A site built mostly from helices offers a binder few free backbone groups to pair with, so recognition has to rely largely on fitting side chains against side chains. The site on the alkyl hydroperoxide reductase AhpD posed this problem to a nanobody, with a surface in which aliphatic and aromatic groups lay among polar ones.

The target sequence was: MGNSPAALNAYLAMSGALAEGDLKPADREAVYLAVSVGNGCQYCVSAHTVIAKKAGLLEEETLAVRRFESPDAKRAALLEFVRKVIAAKGFVADAEIEAVRTAGYSSGQIAEAVGYIGLATFSNLFNHVNDTELDFPAAKELES

The starting nanobody was: EVQLVESGGGLVQAGGSLRLSCVASGISSPLPVAAWYRQPPGNERDWVATIANFGTLYADSVKGRFTVSRDNAKNTLYLQMNSLEPEDTATYYCWDFHLNIWGQGTLVTVSS

Modelled complex:
Amino acid sequence: MGNSPAALNAYLAMSGALAEGDLKPADREAVYLAVSVGNGCQYCVSAHTVIAKKAGLLEEETLAVRRFESPDAKRAALLEFVRKVIAAKGFVADAEIEAVRTAGYSSGQIAEAVGYIGLATFSNLFNHVNDTELDFPAAKELES
Amino acid sequence: EVQLVESGGGLVQAGGSLRLSCVASGISSPLPVAAWYRQPPGNERDWVATIANFGTLYADSVKGRFTVSRDNAKNTLYLQMNSLEPEDTATYYCWDFHLNIWGQGTLVTVSS
């Protein structure tokens, strides 16, 4: 298995710093889970479904989040923004930023959401690279 | 609920080796980021090692002697402890980073 203390330190430091921010745990995990589905990381999806429930998402909501949706209208706006950021590689219009602000997220929380896209993507892509290079028979994560 | 159960502790002479296991249940995938901690008698828990798919980290006191690894098929985290010293005597705990949950611990005693 590939091993980099620097890579692990970077992940943990970023996660720790973002955990001190204003975005609520449920929003953080909703973003993380949605991004993980979008990046096709079944391992991450399975693990973060459990983590998201501990952060307060109901089972039904964890399924909606995988489609960048939520029964909570405020969170749904956040996930729509996240979806657009991913699809456009960050090249979103001012109107799209204003939509998430109007839904009730501060500029700081929006910045933190982008941070969680990065954090999730880091682990998603690294797991893909490791799995490709170390493709041994291992338990696959379940899809839902 | 996710549960962590450590095993493999026991009495060993200085210079010896021991392998600890931590089995995770209630989750179908391996823990993304997990760690070993230890609590010497009468002291605070000390960090030992952390493992994720993209790397491992070790406390200076165990580098070169301890190796953390995992078996994804068994959803099990391992700590291979070599060249044990009396100061390694402690209860060893498995910990999940994201869930912030601990196992019950397994006692390792290293005799002179």

Residues are numbered sequentially along each chain, without an antibody numbering scheme. All structures and outcomes here were computed, and no affinity was measured.

In the starting model, the binder's CDR1 lay along the target helix bearing Y43, A47 and V50. CDR2 met the target's N-terminal segment and the helix bearing F122 and F126, while CDR3 reached from target L12 to K54.

The first variant carried L57H and L99H, which were predicted to make the nanobody bind far worse. Binder L57 had rested against target P5, L8 and N9, and binder L99 against I51 and K54. The variant could not be placed reliably, perhaps because polar imidazoles were poor substitutes for leucine at these largely hydrocarbon contacts.

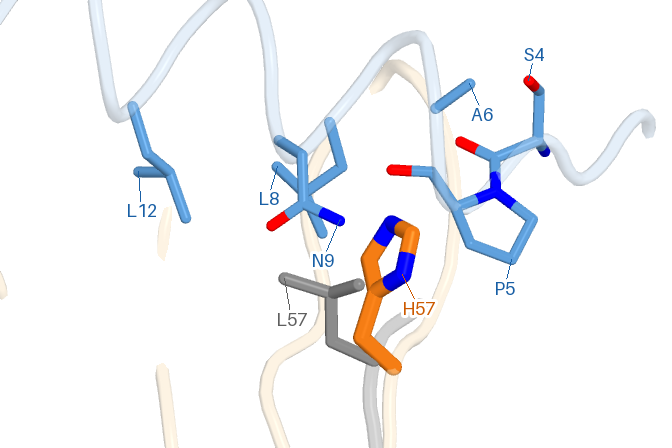
L57H overlaid on the earlier pose near target P5, L8 and N9, with the old side chain gray, the new one orange and target residues blue. Throughout, dashed lines are the polar contacts of just the one model drawn; only those that persist from model to model count as bonds in the text.

With P30V and L99E included, the binder was expected to fall far short of the starting design. Binder P30 had touched target Y43 and hydrogen-bonded to it through the backbone. Glutamate at 99 might have paired with target K54, but it would also have brought charge beside I51. No dependable pose emerged to test either idea.

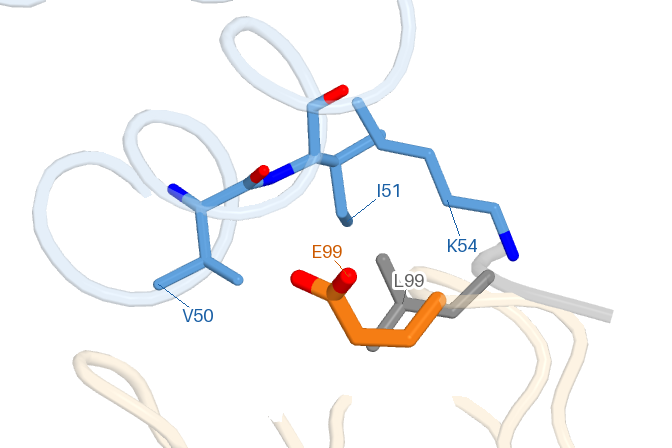
L99E overlaid on the earlier pose near target V50, I51 and K54.

With P32L and H98Y applied, predicted binding was reduced. Binder P32 had sat against target A47, and binder H98 had contacted H48 and I51 while hydrogen-bonding to Y11. Both replacements were larger and may have crowded the helix, although their placement remained uncertain.

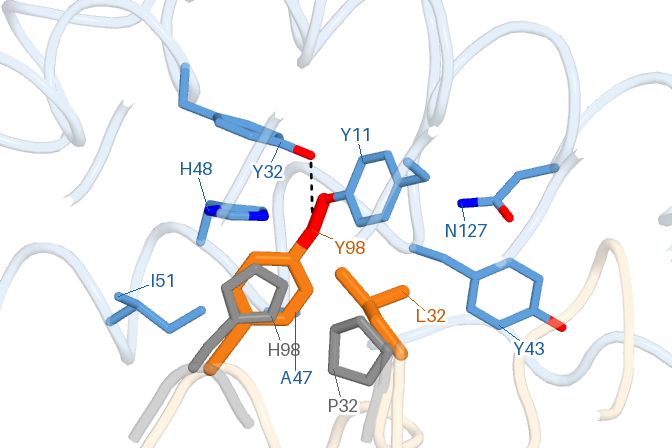
P32L and H98Y among target Y11, Y43, A47, H48 and I51.

Against the target, the variant with S29F and F97Y performed better in the prediction than the starting design. Binder S29 had touched target Y43 and hydrogen-bonded to the backbone of A47. Phenylalanine gave up that bond but spread across Y43, S46, A47 and V50. Binder Y97 kept the old ring's contacts with target L12 and S15 and added a hydrogen bond to S15.

Elsewhere, binder A52 gained contact with target L8, while binder I27 lost V50, V33 lost Y11, and H98 lost its bond to Y11. Broader coverage and the new bond plausibly outweighed these losses. Both mutations were carried forward in what was now the best design so far.

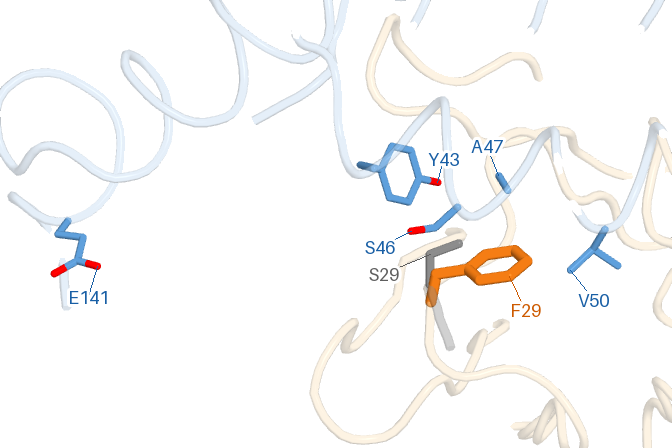
S29F beside target Y43, S46, A47 and V50.

G55D and L57M together made the modelled binding far worse, leaving no trustworthy pose. Binder G55 had only grazed target G2, N3, S4 and L8, but glycine can adopt backbone conformations that aspartate finds less comfortable. Methionine at 57 preserved hydrophobicity, though perhaps not leucine's fit against target P5 and L8.

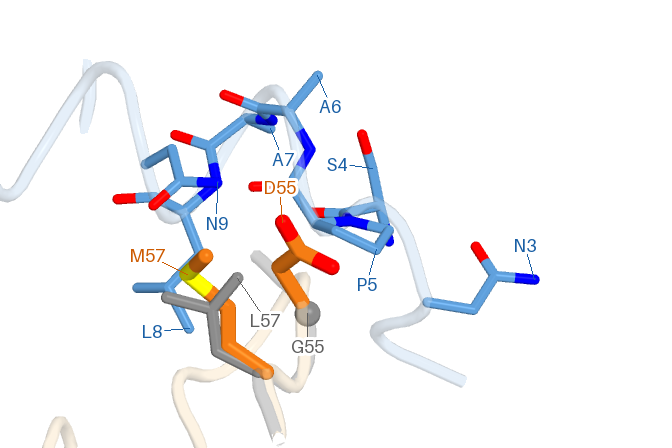
G55D and L57M overlaid on the earlier pose near target N3, S4, P5, L8 and N9.

Carrying F54L and G55V, the binder was predicted to trail the best design so far by a wide margin. Binder F54 had nestled among target A7, L8, Y11, F122, S123 and F126, with its backbone hydrogen-bonded to that of S4. The variant had no settled pose, and either the shorter leucine or a branched neighbor at 55 could have disturbed this arrangement.

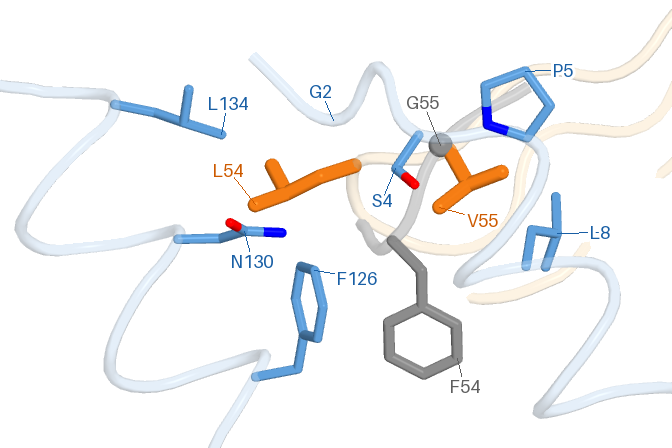
F54L and G55V overlaid on the earlier pose near target S4, L8 and F126.

When F54L was paired with Y97W, computed binding was reduced. Binder L54 kept the backbone bond and touched target L8, Y11, F122 and F126, but no longer reached A7 or S123. Binder T50 also lost target L8. W97 reproduced tyrosine's contacts, including the bond to target S15, so incomplete filling around 54 was the likelier cause. The survival of a pose here suggested that G55V had contributed to the preceding loss.

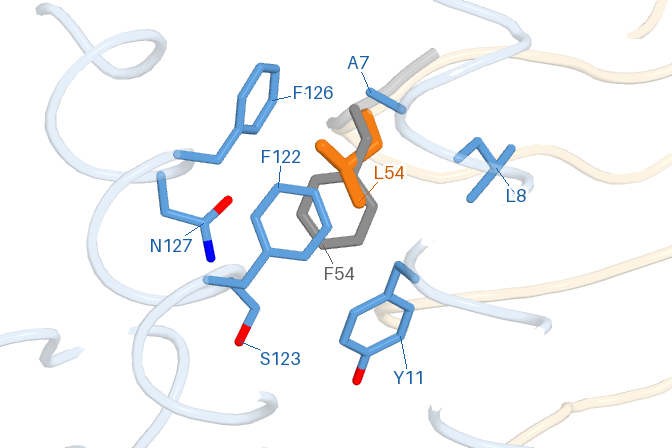
F54L among target A7, L8, Y11, F122, S123 and F126.

The variant with A52S and I101Q performed on par with the best design so far in the model. Binder S52 touched target L8 as alanine had. Q101 turned a glancing contact with target K54 into a hydrogen bond, and binder H98 regained its bond to Y11. These bonds may merely have replaced bonds to water, and neither mutation was kept.

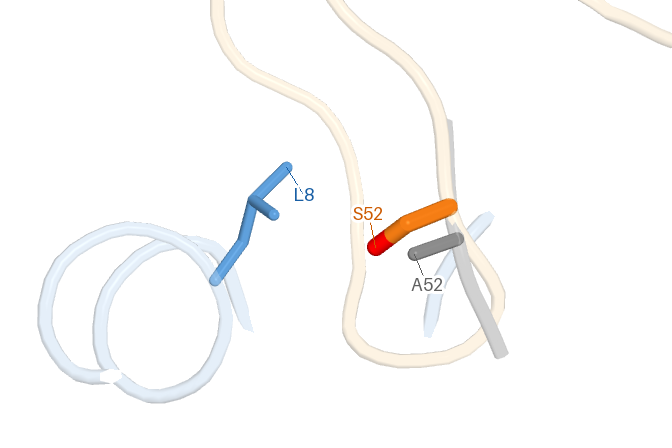
A52S beside target L8.

F54S and L57E made the predicted binding far worse, and the complex could not be modelled with confidence. Serine removed the ring that had met target Y11, F122 and F126, while glutamate introduced charge where leucine had covered P5 and L8. CDR2 had probably lost too much nonpolar surface.

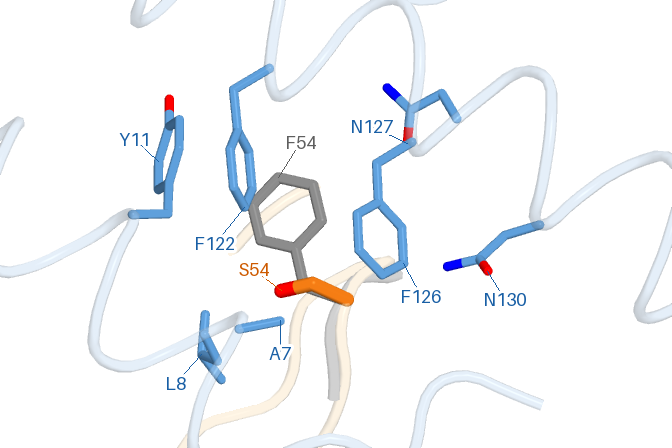
F54S overlaid on the earlier pose near target L8, Y11, F122 and F126.

With F54A and L99V in place, the binder was expected to underperform the best design so far severely. Both mutations kept hydrocarbon character but shortened the side chain. No reliable pose resulted, consistent with a need for reach toward the target's aromatic residues from binder position 54, toward I51 and K54 from position 99, or both.

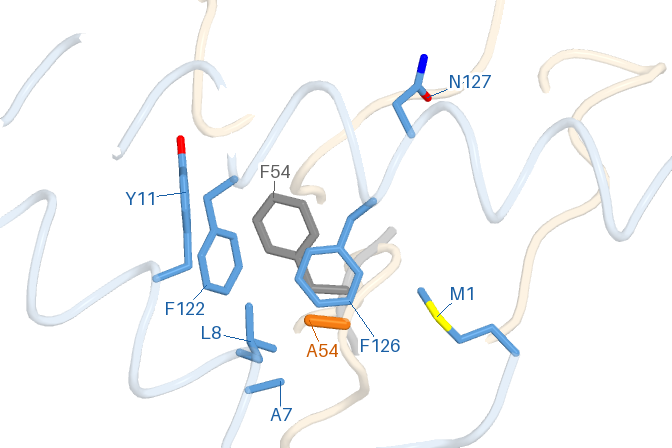
F54A near target A7, L8, Y11, F122 and F126.

Once F54N and G55T were applied, predicted binding was greatly reduced and the pose was again uncertain. Asparagine would have set an amide in the mostly nonpolar space that phenylalanine had occupied. Threonine, branched like valine, may have strained the loop where glycine had approached the target's N terminus.

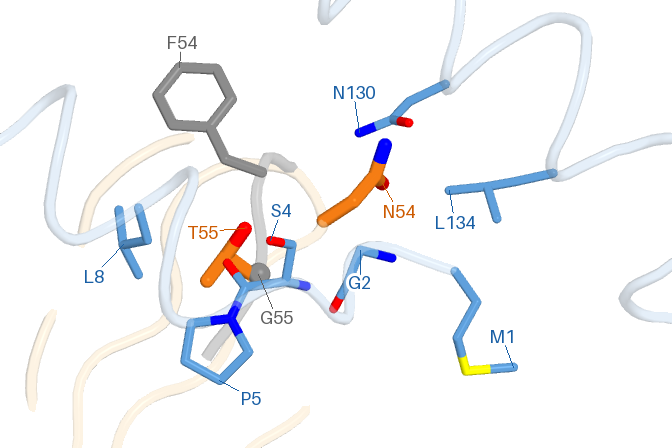
F54N and G55T overlaid on the earlier pose near target G2, S4, P5 and L8.

The variant combining F54Y and Y97I performed far worse in the prediction than the best design so far. Binder Y54 retained the backbone bond and the aromatic neighbors but lost target A7 and S123, perhaps because its hydroxyl was hard to accommodate. I97 only brushed target L12 and could not hydrogen-bond to S15, and binder F29 lost target Y43. With both CDR2 and CDR3 altered, the blame could not be divided.

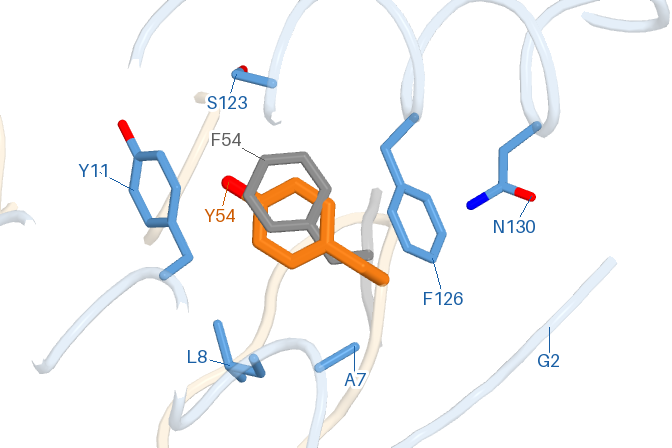
F54Y among target A7, L8, Y11, S123 and F126.

F29D and L99P were predicted to make the nanobody bind far worse, and gave no credible pose. Aspartate replaced the ring covering target Y43, S46, A47 and V50 with a small charged group. Proline constrained a backbone that had hydrogen-bonded to target K54 and removed leucine's reach toward I51. Either change might have been enough.

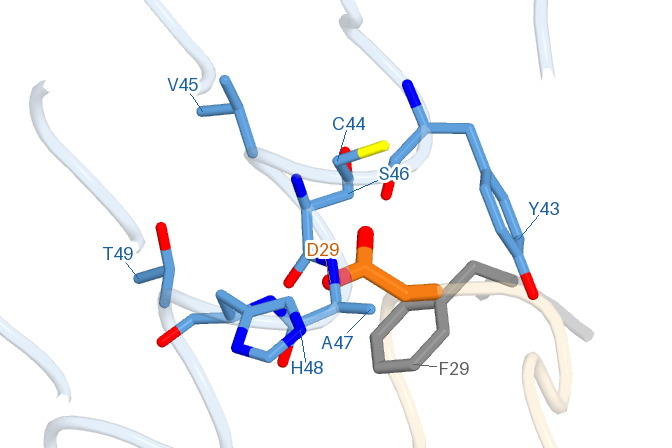
F29D overlaid on the earlier pose near target Y43, S46 and A47.

With P30L and F54M included, the binder was expected to outbind the best design so far. Binder M54 kept the backbone bond to target S4 and all of phenylalanine's neighbors, including A7 and S123, which leucine and tyrosine had missed. Its flexible, unbranched chain presumably adapted to the space.

Binder L30 kept the backbone bond to target Y43 but lost proline's nonpolar contact there. Nearby, binder L31 gained target A47 and I51, and I27 regained V50, suggesting that CDR1 had resettled. Meanwhile binder F29 drew away from Y43, T50 from L8, and the Y97 ring from S15. Neither mutation could be credited alone, and both were carried forward.

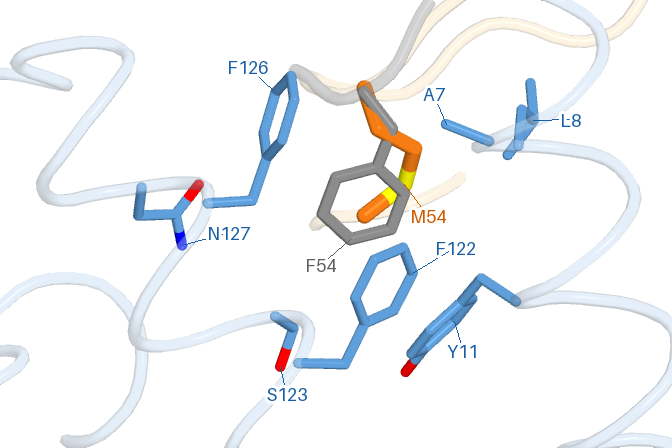
F54M among target A7, L8, Y11, F122, S123 and F126.

With V33G and L57K applied, modelled binding was sharply reduced, with no dependable pose. Binder V33 had only skimmed target Y11 and L12, though glycine could have loosened the framework beside CDR1. Lysine put charge where leucine had met target P5, L8 and N9.

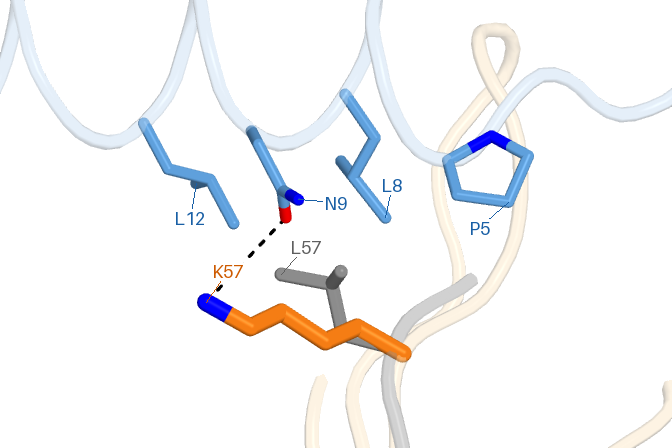
L57K near target P5, L8, N9 and L12.

The variant with I27L and S28T was predicted to perform about as well as the best design so far. Binder L27 touched target V50 as isoleucine had, and neither serine nor threonine at 28 made steady contact. This edge of the interface appeared tolerant of conservative changes, which were not retained.

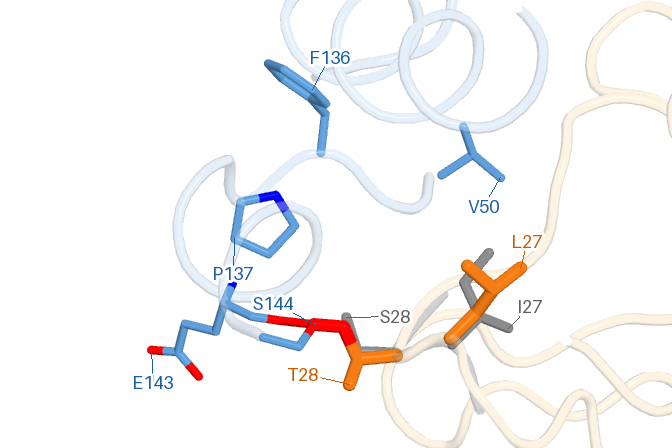
I27L and S28T shown with target V50, F136 and P137.

L31P and T50P made the computed binding worse. Binder L31 had lain against target A47 and I51, whereas proline only grazed Y43. Binder P50 made firmer contact with target L12 than threonine had. Binder F29, V33 and Y97 recovered contacts with target Y43, Y11 and S15, respectively, while A52 lost L8. These gains apparently did not offset the lost leucine contacts or possible backbone strain.

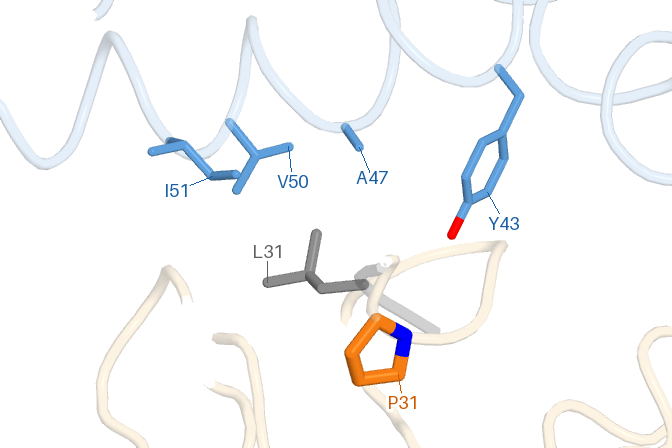
L31P beside target Y43, A47, V50 and I51.

The best design overall therefore carried S29F, P30L, F54M and F97Y. It was predicted to bind far better than the start, although its modelled interface was only moderately confident.

Its sequence was: EVQLVESGGGLVQAGGSLRLSCVASGISFLLPVAAWYRQPPGNERDWVATIANMGTLYADSVKGRFTVSRDNAKNTLYLQMNSLEPEDTATYYCWDYHLNIWGQGTLVTVSS

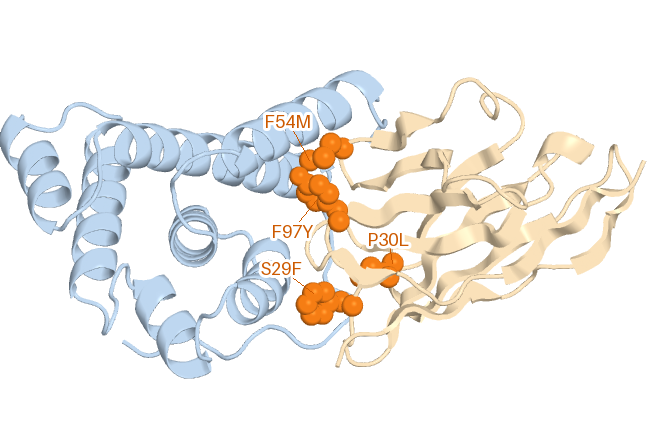
The final complex, with the target pale blue, the binder pale orange and side chains that differ from the start shown as orange spheres.

The predictions favored nonpolar side chains of suitable reach and shape. At binder position 54, methionine or phenylalanine filled the space among target A7, L8, Y11, F122, S123 and F126, flanked by hydrogen bonds from its own backbone to S4 and from binder N53 to N127. In CDR1, the favored arrangement had phenylalanine at 29 and leucine at 31 covering the target helix around A47, with the backbone of 30 bonded to Y43. At 97, it had an aromatic ring able to touch target L12 and hydrogen-bond to S15.

The predictions also favored keeping binder G55, L57 and L99, since every variant that replaced one fared far worse, though always alongside another mutation. They argued against small or polar side chains at 54, charge at 29, 57 or 99, and proline in place of the contacting leucines. Extra hydrogen bonds at the rim, by themselves, brought no predicted advantage.